# Shaping a minibinder against a DUF2247 protein

The binder covers a surface of helices and loops on a DUF2247 domain-containing protein from [Clostridium] leptum, where greasy and aromatic side chains lie among acidic ones. It is a 67-residue minibinder with two helices. All structures and outcomes here come from computational prediction of the interface, not from measurement.

Target: MNNKLYSIKKLGFSIDWTLIEIGLYGKAFIKPQITKSEVIQYCYTLLEHKTTYEKTVVELICEKDNDANFKKLVSKLISYDKTVDIDICLRKWRAFILWNLLSHLTSDYMQNLLEINEFWAEMGFPENVDHIYPSSKNISIYFTSVNCNRIIKKNTHWLHNEIAQIMKLQ

Starting binder: MARFFDSAGLSPEELEETAEELYEEMAEALRRQLENSPNWSEAYLRRLIERLRRIFAAMFLSVLRRR

A model of the two together, with the target as the first chain:
Amino acid sequence: MNNKLYSIKKLGFSIDWTLIEIGLYGKAFIKPQITKSEVIQYCYTLLEHKTTYEKTVVELICEKDNDANFKKLVSKLISYDKTVDIDICLRKWRAFILWNLLSHLTSDYMQNLLEINEFWAEMGFPENVDHIYPSSKNISIYFTSVNCNRIIKKNTHWLHNEIAQIMKLQ
Amino acid sequence: MARFFDSAGLSPEELEETAEELYEEMAEALRRQLENSPNWSEAYLRRLIERLRRIFAAMFLSVLRRR
């Protein structure tokens, strides 16, 4: 079973309990991304080494079947962490979702364009990203293989810069 | 400025009419593009058009909310 916390760590993103809370329950434009089972697997990896707040981590593992207590324990772990910028955590999840999307595109340029545009729609059509939407001015040439390659390249370049910026700020 | 409905001065009704015209134009363009494809079908076209319609509807609402 793929654990998204390991995948987000492979991008170079540090994992904190605020990021985990957002991944569990969603926030703003980020829908839930991970399960309690994934979080518990992460907890076991923390416990393989000396870890801060070990008692609370063990308590969390034990509360998988109690949603309210599980959520309260995640909030308690957040209060032990250093203060983190919630915007950075949201940007980490957005970058991860886009990275995953771009990693699984196919040769079907029509589906690729639809999925990329659906992603940006889900993210609320942000204005400061390097993505070009279909419009009345470009519709006749938008859904083509050539334009799909251009859109993928622009999104990939933006993503690499976004990851680098997040790394500097985390 | 790269917004779908970035047309200053249009009323909400004019924006809605513009969106429907673009939807129809897009549907016809996609039909012409796809009808000689080995995987073409009316069901395939309909699914693509429905997905694009949802994207355009979300853009339209985004423009109205940002007014």
């Amino acid at each position: 079973m793929n654990n998204k916390l390991y995948s987000i760590k492979k991008l170079g993103f540090s994992i904190d309990w605020t990021l985990i809370e957002i991944g569990l329950y969603g926030k703003a434009f980020i829908k839930p991304q991970i399960t309690k089972s994934e979080v518990i697997q992460y907890c076991y990896t923390l416990l393989e080494h000396k870890t801060t707040y070990e008692k609370t981590v063990v308590e969390l593992i034990c509360e998988k079947d109690n949603d309210a207590n599980f959520k309260k324990l995640v909030s308690k772990l957040i209060s032990y962490d250093k203060t983190v910028d919630i915007d950075i955590c949201l940007r980490k999840w957005r970058a991860f979702i886009l990275w995953n999307l771009l990693s699984h595109l196919t040769s079907d340029y029509m589906q690729n364009l639809l999925e990329i545009n659906e992603f940006w729609a889900e993210m609320g059509f942000p204005e400061n990203v390097d993505h070009i939407y279909p419009s009345s001015k470009n519709i006749s040439i938008y859904f083509t293989s050539v334009n799909c390659n251009r859109i993928i390249k622009k999104n990939t370049h933006w993503l690499h810069n976004e990851i680098a910026q997040i790394m500097k700020l985390q | 400025m790269a917004r779908f409905f970035d047309s200053a001065g249009l009323s909400p009704e004019e924006l809605e009419e513009t969106a429907e015209e673009l939807y129809e134009e897009m549907a016809e363009a996609l039909r012409r593009q796809l009808e000689n494809s080995p995987n073409w079908s009316e069901a395939y076209l309909r699914r693509l058009i429905e997905r694009l319609r949802r994207i355009f509807a979300a853009m339209f609402l985004s423009v109205l909310r940002r007014r």

Residues numbered above 100 are the target's, and all others mentioned are the binder's. Each variant is made from the running best and compared with it.

## M1S, E21F, L34F and L52Y

This variant is predicted to bind far more tightly and becomes the running best. On helix 2, Leu52 lies against target Leu114 and Phe143. Tyrosine keeps those contacts and adds hydrogen bonds to Asn117 and the Leu114 backbone, plausibly suiting a partly polar site. Ser1 only grazes the target, and neither new phenylalanine touches it steadily. Tyr52 is the likeliest contributor, but its effect is not isolated.

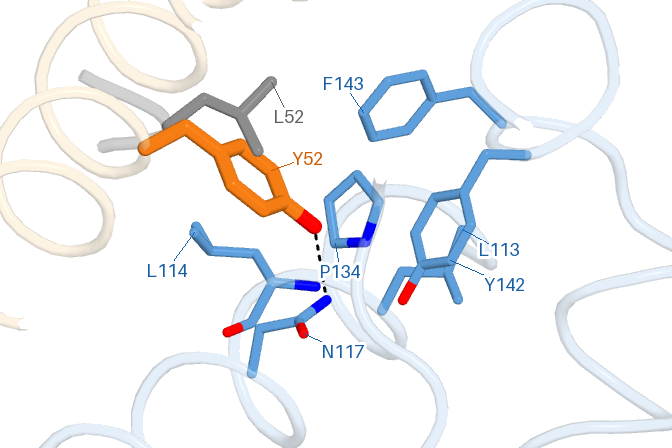
L52Y near target Leu114, Asn117 and Phe143, with the old side chain gray, the new one orange and target residues blue. Throughout, dashed lines are the polar contacts of just the one model drawn; the description keeps to bonds found in a majority of the models.

## S1G, L48M, A58I and M59A

A much weaker binder is expected here. On helix 2, Met48 trades target Met110 for Gln111, Ile58 reaches Ala121, and the shortened Ala59 still touches Phe125. New salt bridges form elsewhere, but Tyr52 loses its bond to the Leu114 backbone, which may contribute to the decline.

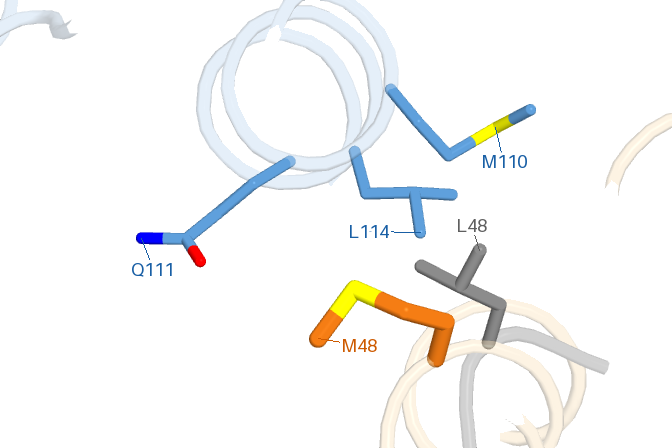
L48M beside target Met110, Gln111 and Leu114.

## E25Y, L30F, I55V and A58S

Predicted binding is again far weaker. Ile55 on helix 2 spans target Asn117, Glu118, Ala121 and Phe125, whereas the shorter valine reaches only Glu118. Tyr25 exchanges a hydrogen bond to Ser136 for nonpolar contact. The binder shifts and Tyr52 leaves Asn117, suggesting a disturbed overall fit.

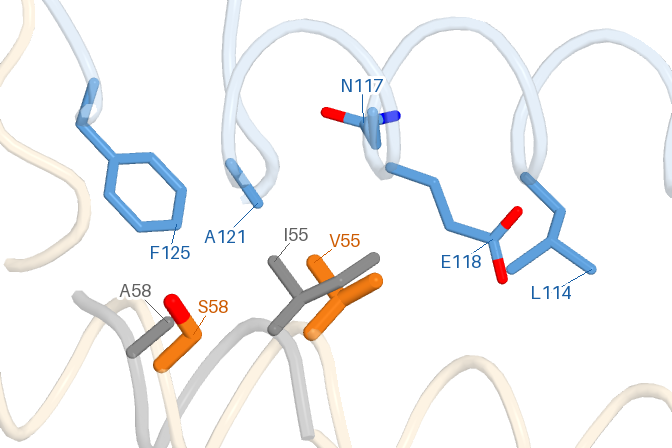
I55V and A58S near target Asn117, Glu118 and Phe125.

## R3A, Y44F, Y52L and I55L

These mutations are predicted to weaken binding greatly. Ala3 forfeits a salt bridge to target Glu127, and Phe44 lacks the hydroxyl that bonded to Asp108. Leu52 retains only Phe143, while Leu55 moves from Glu118 toward Pro134. The loss of polar bonds is a plausible cause.

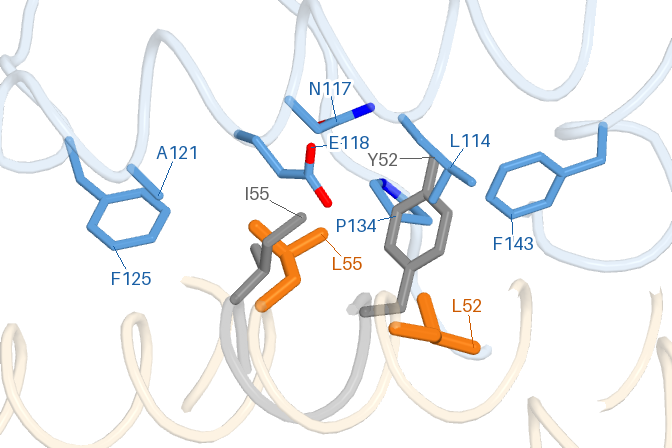
I55L and Y52L near target Leu114, Asn117 and Phe143.

## M26A

This variant is expected to be a stronger binder and becomes the running best. Met26 on helix 1 touches target Ile139 and Phe143, and alanine keeps only Phe143. However, Phe21 and Leu22 now reach Ile139, and Ala2 meets Glu127. Removing bulk may let the helix settle more comfortably, even though Glu25 loses its bond to Ser136.

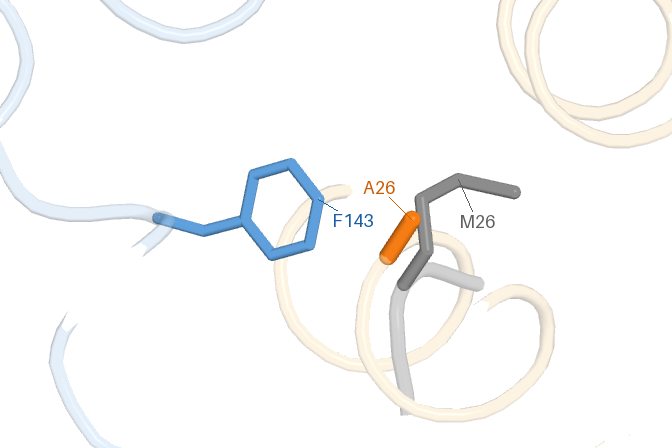
M26A beside target Phe143, with the old binder laid onto the new pose.

## F4R, L48I, R51D and A58E

The variant is predicted to bind much more weakly, and no reliable bound arrangement emerges. In the running best, Arg51 pairs with target Glu115 and Glu118, which aspartate would be expected to repel. Arg4 and Glu58 also put charges where nonpolar side chains meet Phe125.

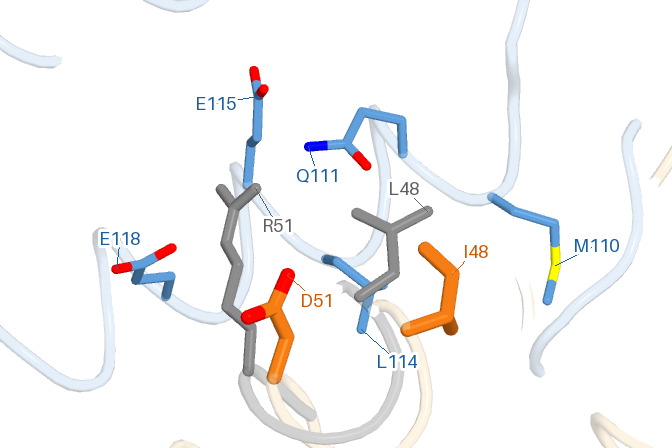
R51D and L48I near target Leu114, Glu115 and Glu118.

## R3A

Predicted binding is essentially unchanged, and the running best stays. Arg3, in the N-terminal loop, no longer has a steady partner on the target, so trimming it removes no lasting contact.

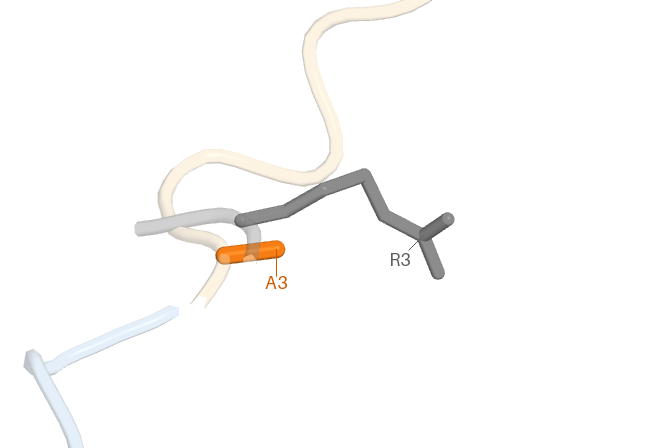
R3A, with no target residue close enough to draw.

## L22H, Q33M, I55N and F56V

This combination is expected to be a far weaker binder. Phe56 on helix 2 rests on target Pro134 and Phe143, and valine reaches neither. His22 lets go of Ile139, and Met33 cannot reproduce glutamine's hydrogen bond to Asp108. Asn55 bonds to the Glu118 backbone, but the binder shifts, perhaps for lack of nonpolar support.

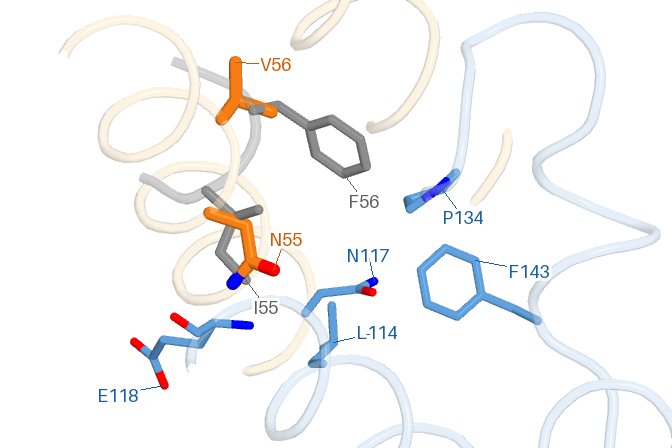
I55N and F56V near target Glu118, Pro134 and Phe143.

## L30Y

This single mutation is predicted to weaken binding sharply. Both side chains touch target Met110 from helix 1, while Ala2 loses its contact with Glu127 in the variant. The contacts explain little, though an aromatic ring may be too bulky here, as the earlier L30F variant also suggests.

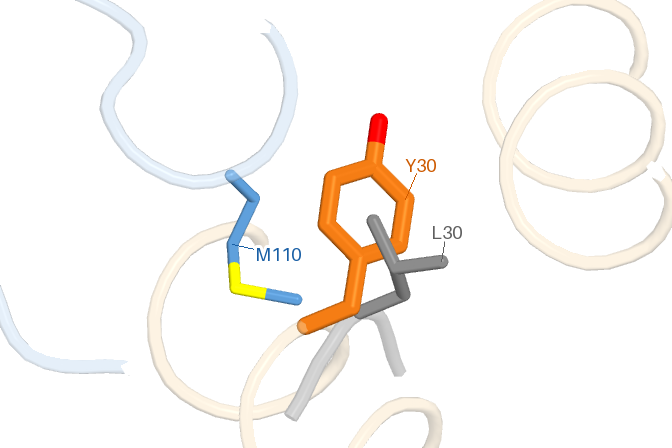
L30Y beside target Met110.

## A2Y, A26Y, Y52I and F56Q

Far weaker binding is predicted, with the binder's placement uncertain. Isoleucine cannot make Tyr52's hydrogen bonds, now to the backbones of target Met110 and Leu114. Gln56 removes a ring from beside Phe143, while Tyr26 may crowd that residue.

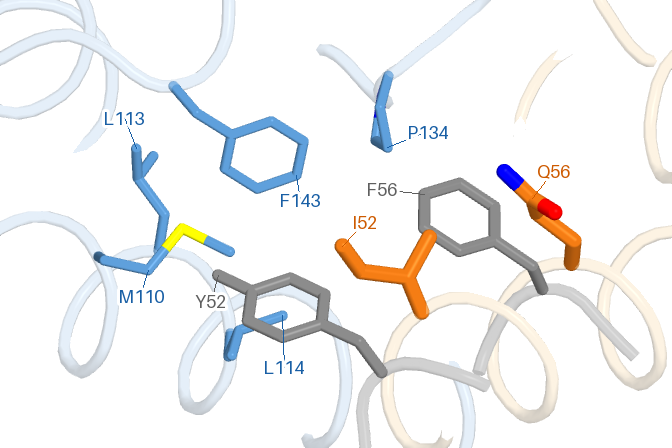
Y52I and F56Q near target Leu114, Pro134 and Phe143.

## F4L, Q33M, Y44R and R51S

The result is expected to be a much weaker binder. Leu4 preserves the loop's contacts with target Phe125 and Tyr133, and Arg44 trades a bond to Gln111 for a salt bridge to Asp108. Met33 loses its bond to Asp108, and Ser51 gives up the pairing with Glu115 and Glu118. These losses may outweigh the new bridge.

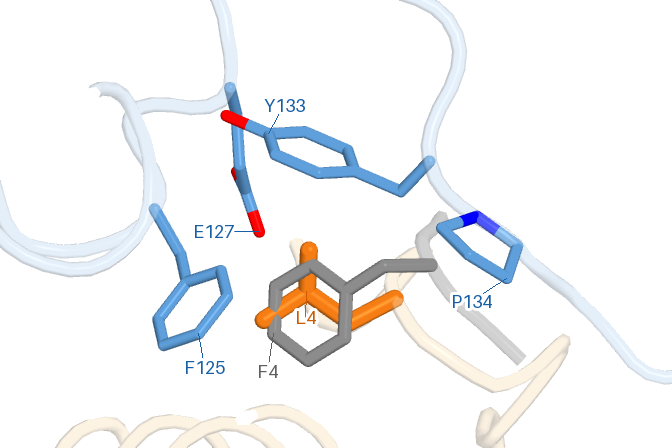
F4L near target Phe125 and Tyr133.

## A2Q, A26S, I55A and F56Y

Binding is predicted to be far weaker, and the model finds no convincing placement. Ala55 removes most of the side chain that covers target Asn117 and Glu118. Ser26 and Tyr56 bring hydroxyls toward the nonpolar Phe143 patch, where burying them could be costly.

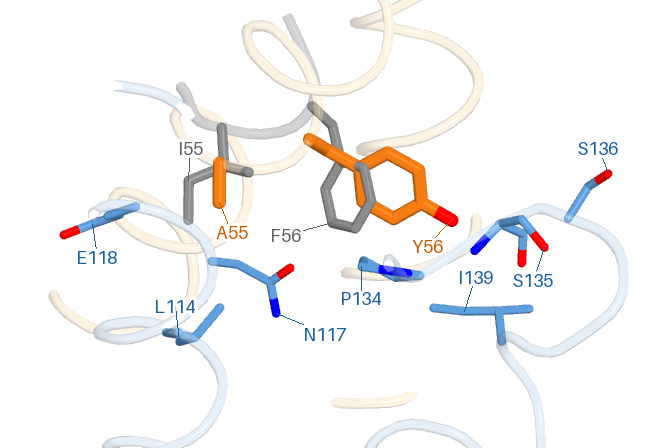
I55A and F56Y near target Asn117, Glu118 and Pro134.

## E25D

Shortening this helix 1 side chain is predicted to make binding much weaker. Aspartate still touches target Ile139, but Ala2, Phe21 and Ala29 lose contacts. Its lower helix propensity may unsettle helix 1, since the local contact does not explain the result.

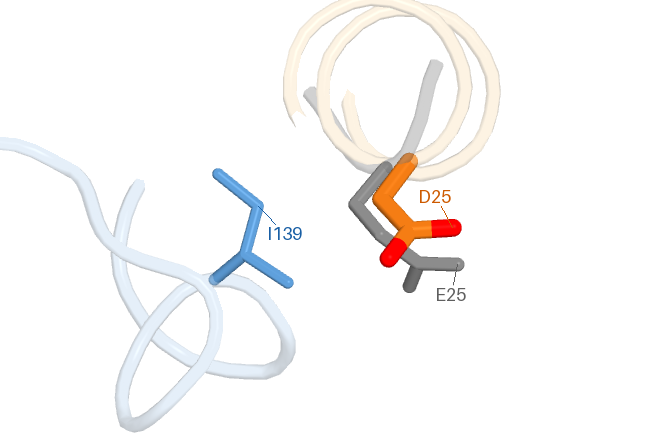
E25D beside target Ile139, with the old binder laid onto the new pose.

## A2K, R51H, I55H and R66Y

A far weaker binder is expected, with no dependable bound structure. Arg66, near the end of helix 2, bonds to the backbones of target Gly124 and Phe125 and pairs with Glu127. Tyrosine lacks its charge, and the mostly neutral His51 probably replaces Arg51's salt bridges poorly.

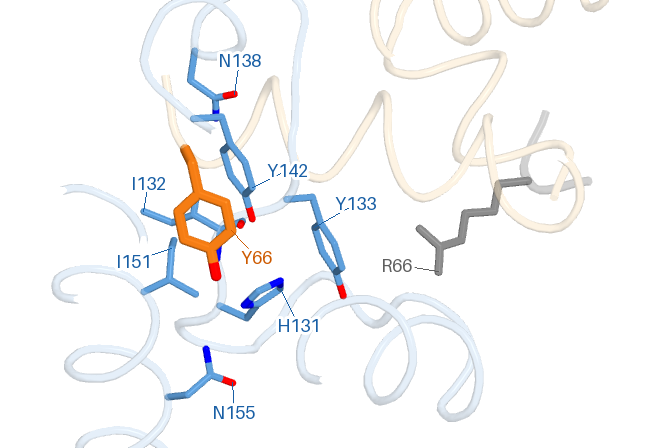
R66Y near target His131, Ile132 and Tyr133, with the variant laid onto the earlier design's pose.

## A2D, F5A, L22V and L48M

This variant is predicted to bind more weakly. Val22 and Met48 touch more of the target than the leucines do, but Asp2 loses alanine's backbone hydrogen bond to Glu127, possibly through charge repulsion. Ala5 gives up only glancing contact. Broader contact need not mean a better fit.

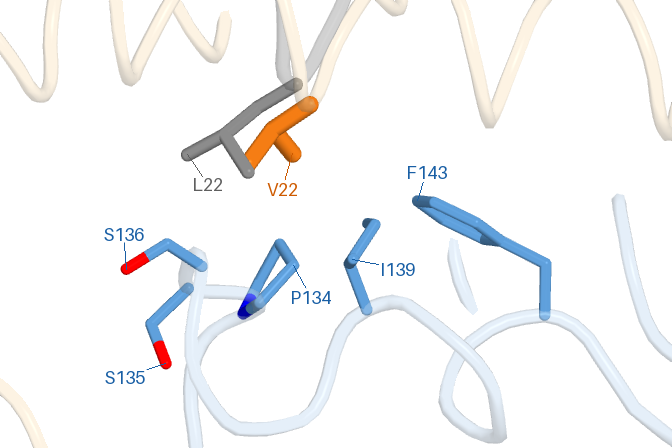
L22V near target Pro134, Ser135, Ile139 and Phe143.

## Q33N

The mutation is expected to give a weaker binder. Asparagine on helix 1 still touches target Met110 but loses the hydrogen bond to Asp108, presumably because it is too short. Tyr44 bonds to Asp108 instead, apparently without making up the loss.

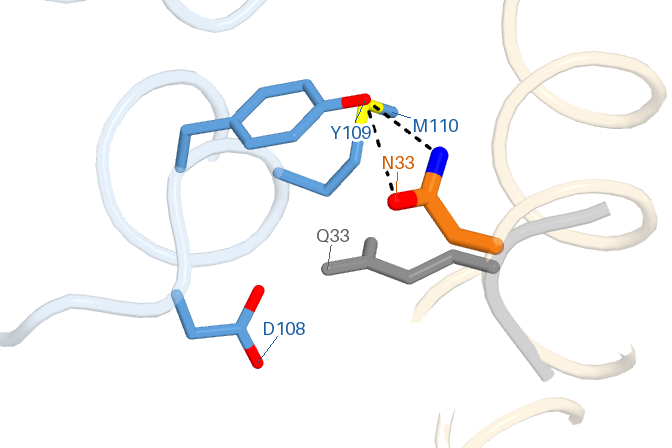
Q33N beside target Asp108, Tyr109 and Met110.

## F4V, A26L, M59I and R66I

Predicted binding weakens greatly. Ile59 keeps target Phe125 and Tyr133 and adds Pro134, while Leu26 still meets Phe143. Val4 and Ile66, however, lose all steady contact, probably loosening the grip on the loop around Phe125 and Glu127.

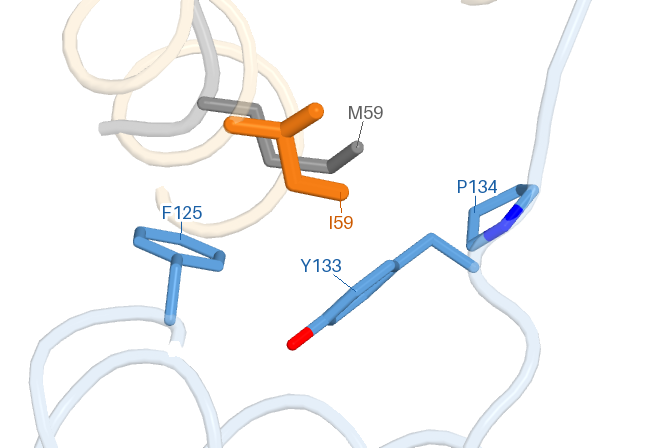
M59I near target Phe125, Tyr133 and Pro134.

## The final design

The overall best carries M1S, E21F, M26A, L34F and L52Y. It is predicted to bind far more tightly than the starting binder, with a confidently modelled interface.

Final binder: SARFFDSAGLSPEELEETAEFLYEEAAEALRRQFENSPNWSEAYLRRLIERYRRIFAAMFLSVLRRR

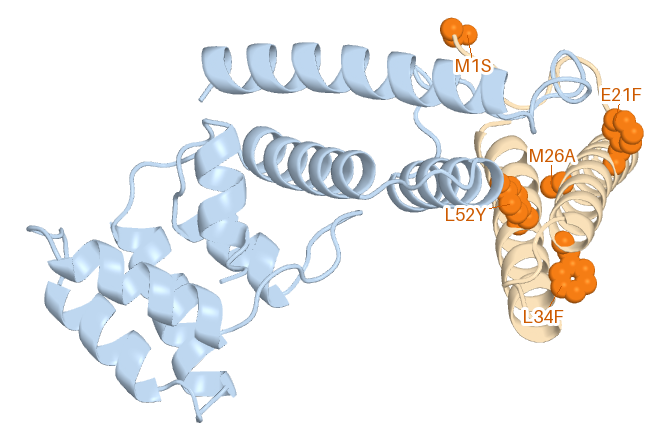
The final complex, with the target pale blue, the binder pale orange and side chains that differ from the start as orange spheres.

## What this target wants

The predictions favor a nonpolar center with polar bonds around it. Tyr52 links the two, lying against target Met110, Leu114 and Phe143 while bonding to the backbone. Ile55 and Phe56 supply neighboring hydrophobic bulk, and Phe4 and Met59 cover target Phe125 and Tyr133. At the acidic edges, long positive side chains are favored: Arg51 for Glu115 and Glu118, and Arg66 for Glu127. These preferences are inferred from combined mutations.

Single mutations give firmer evidence on helix 1. The predictions favor alanine over methionine at 26, leucine over tyrosine at 30, and the longer glutamate at 25 and glutamine at 33. Arg3 appears dispensable. They argue against crowding target Met110 and Phe143, shrinking the central hydrophobic side chains, or placing acids opposite the target's glutamates.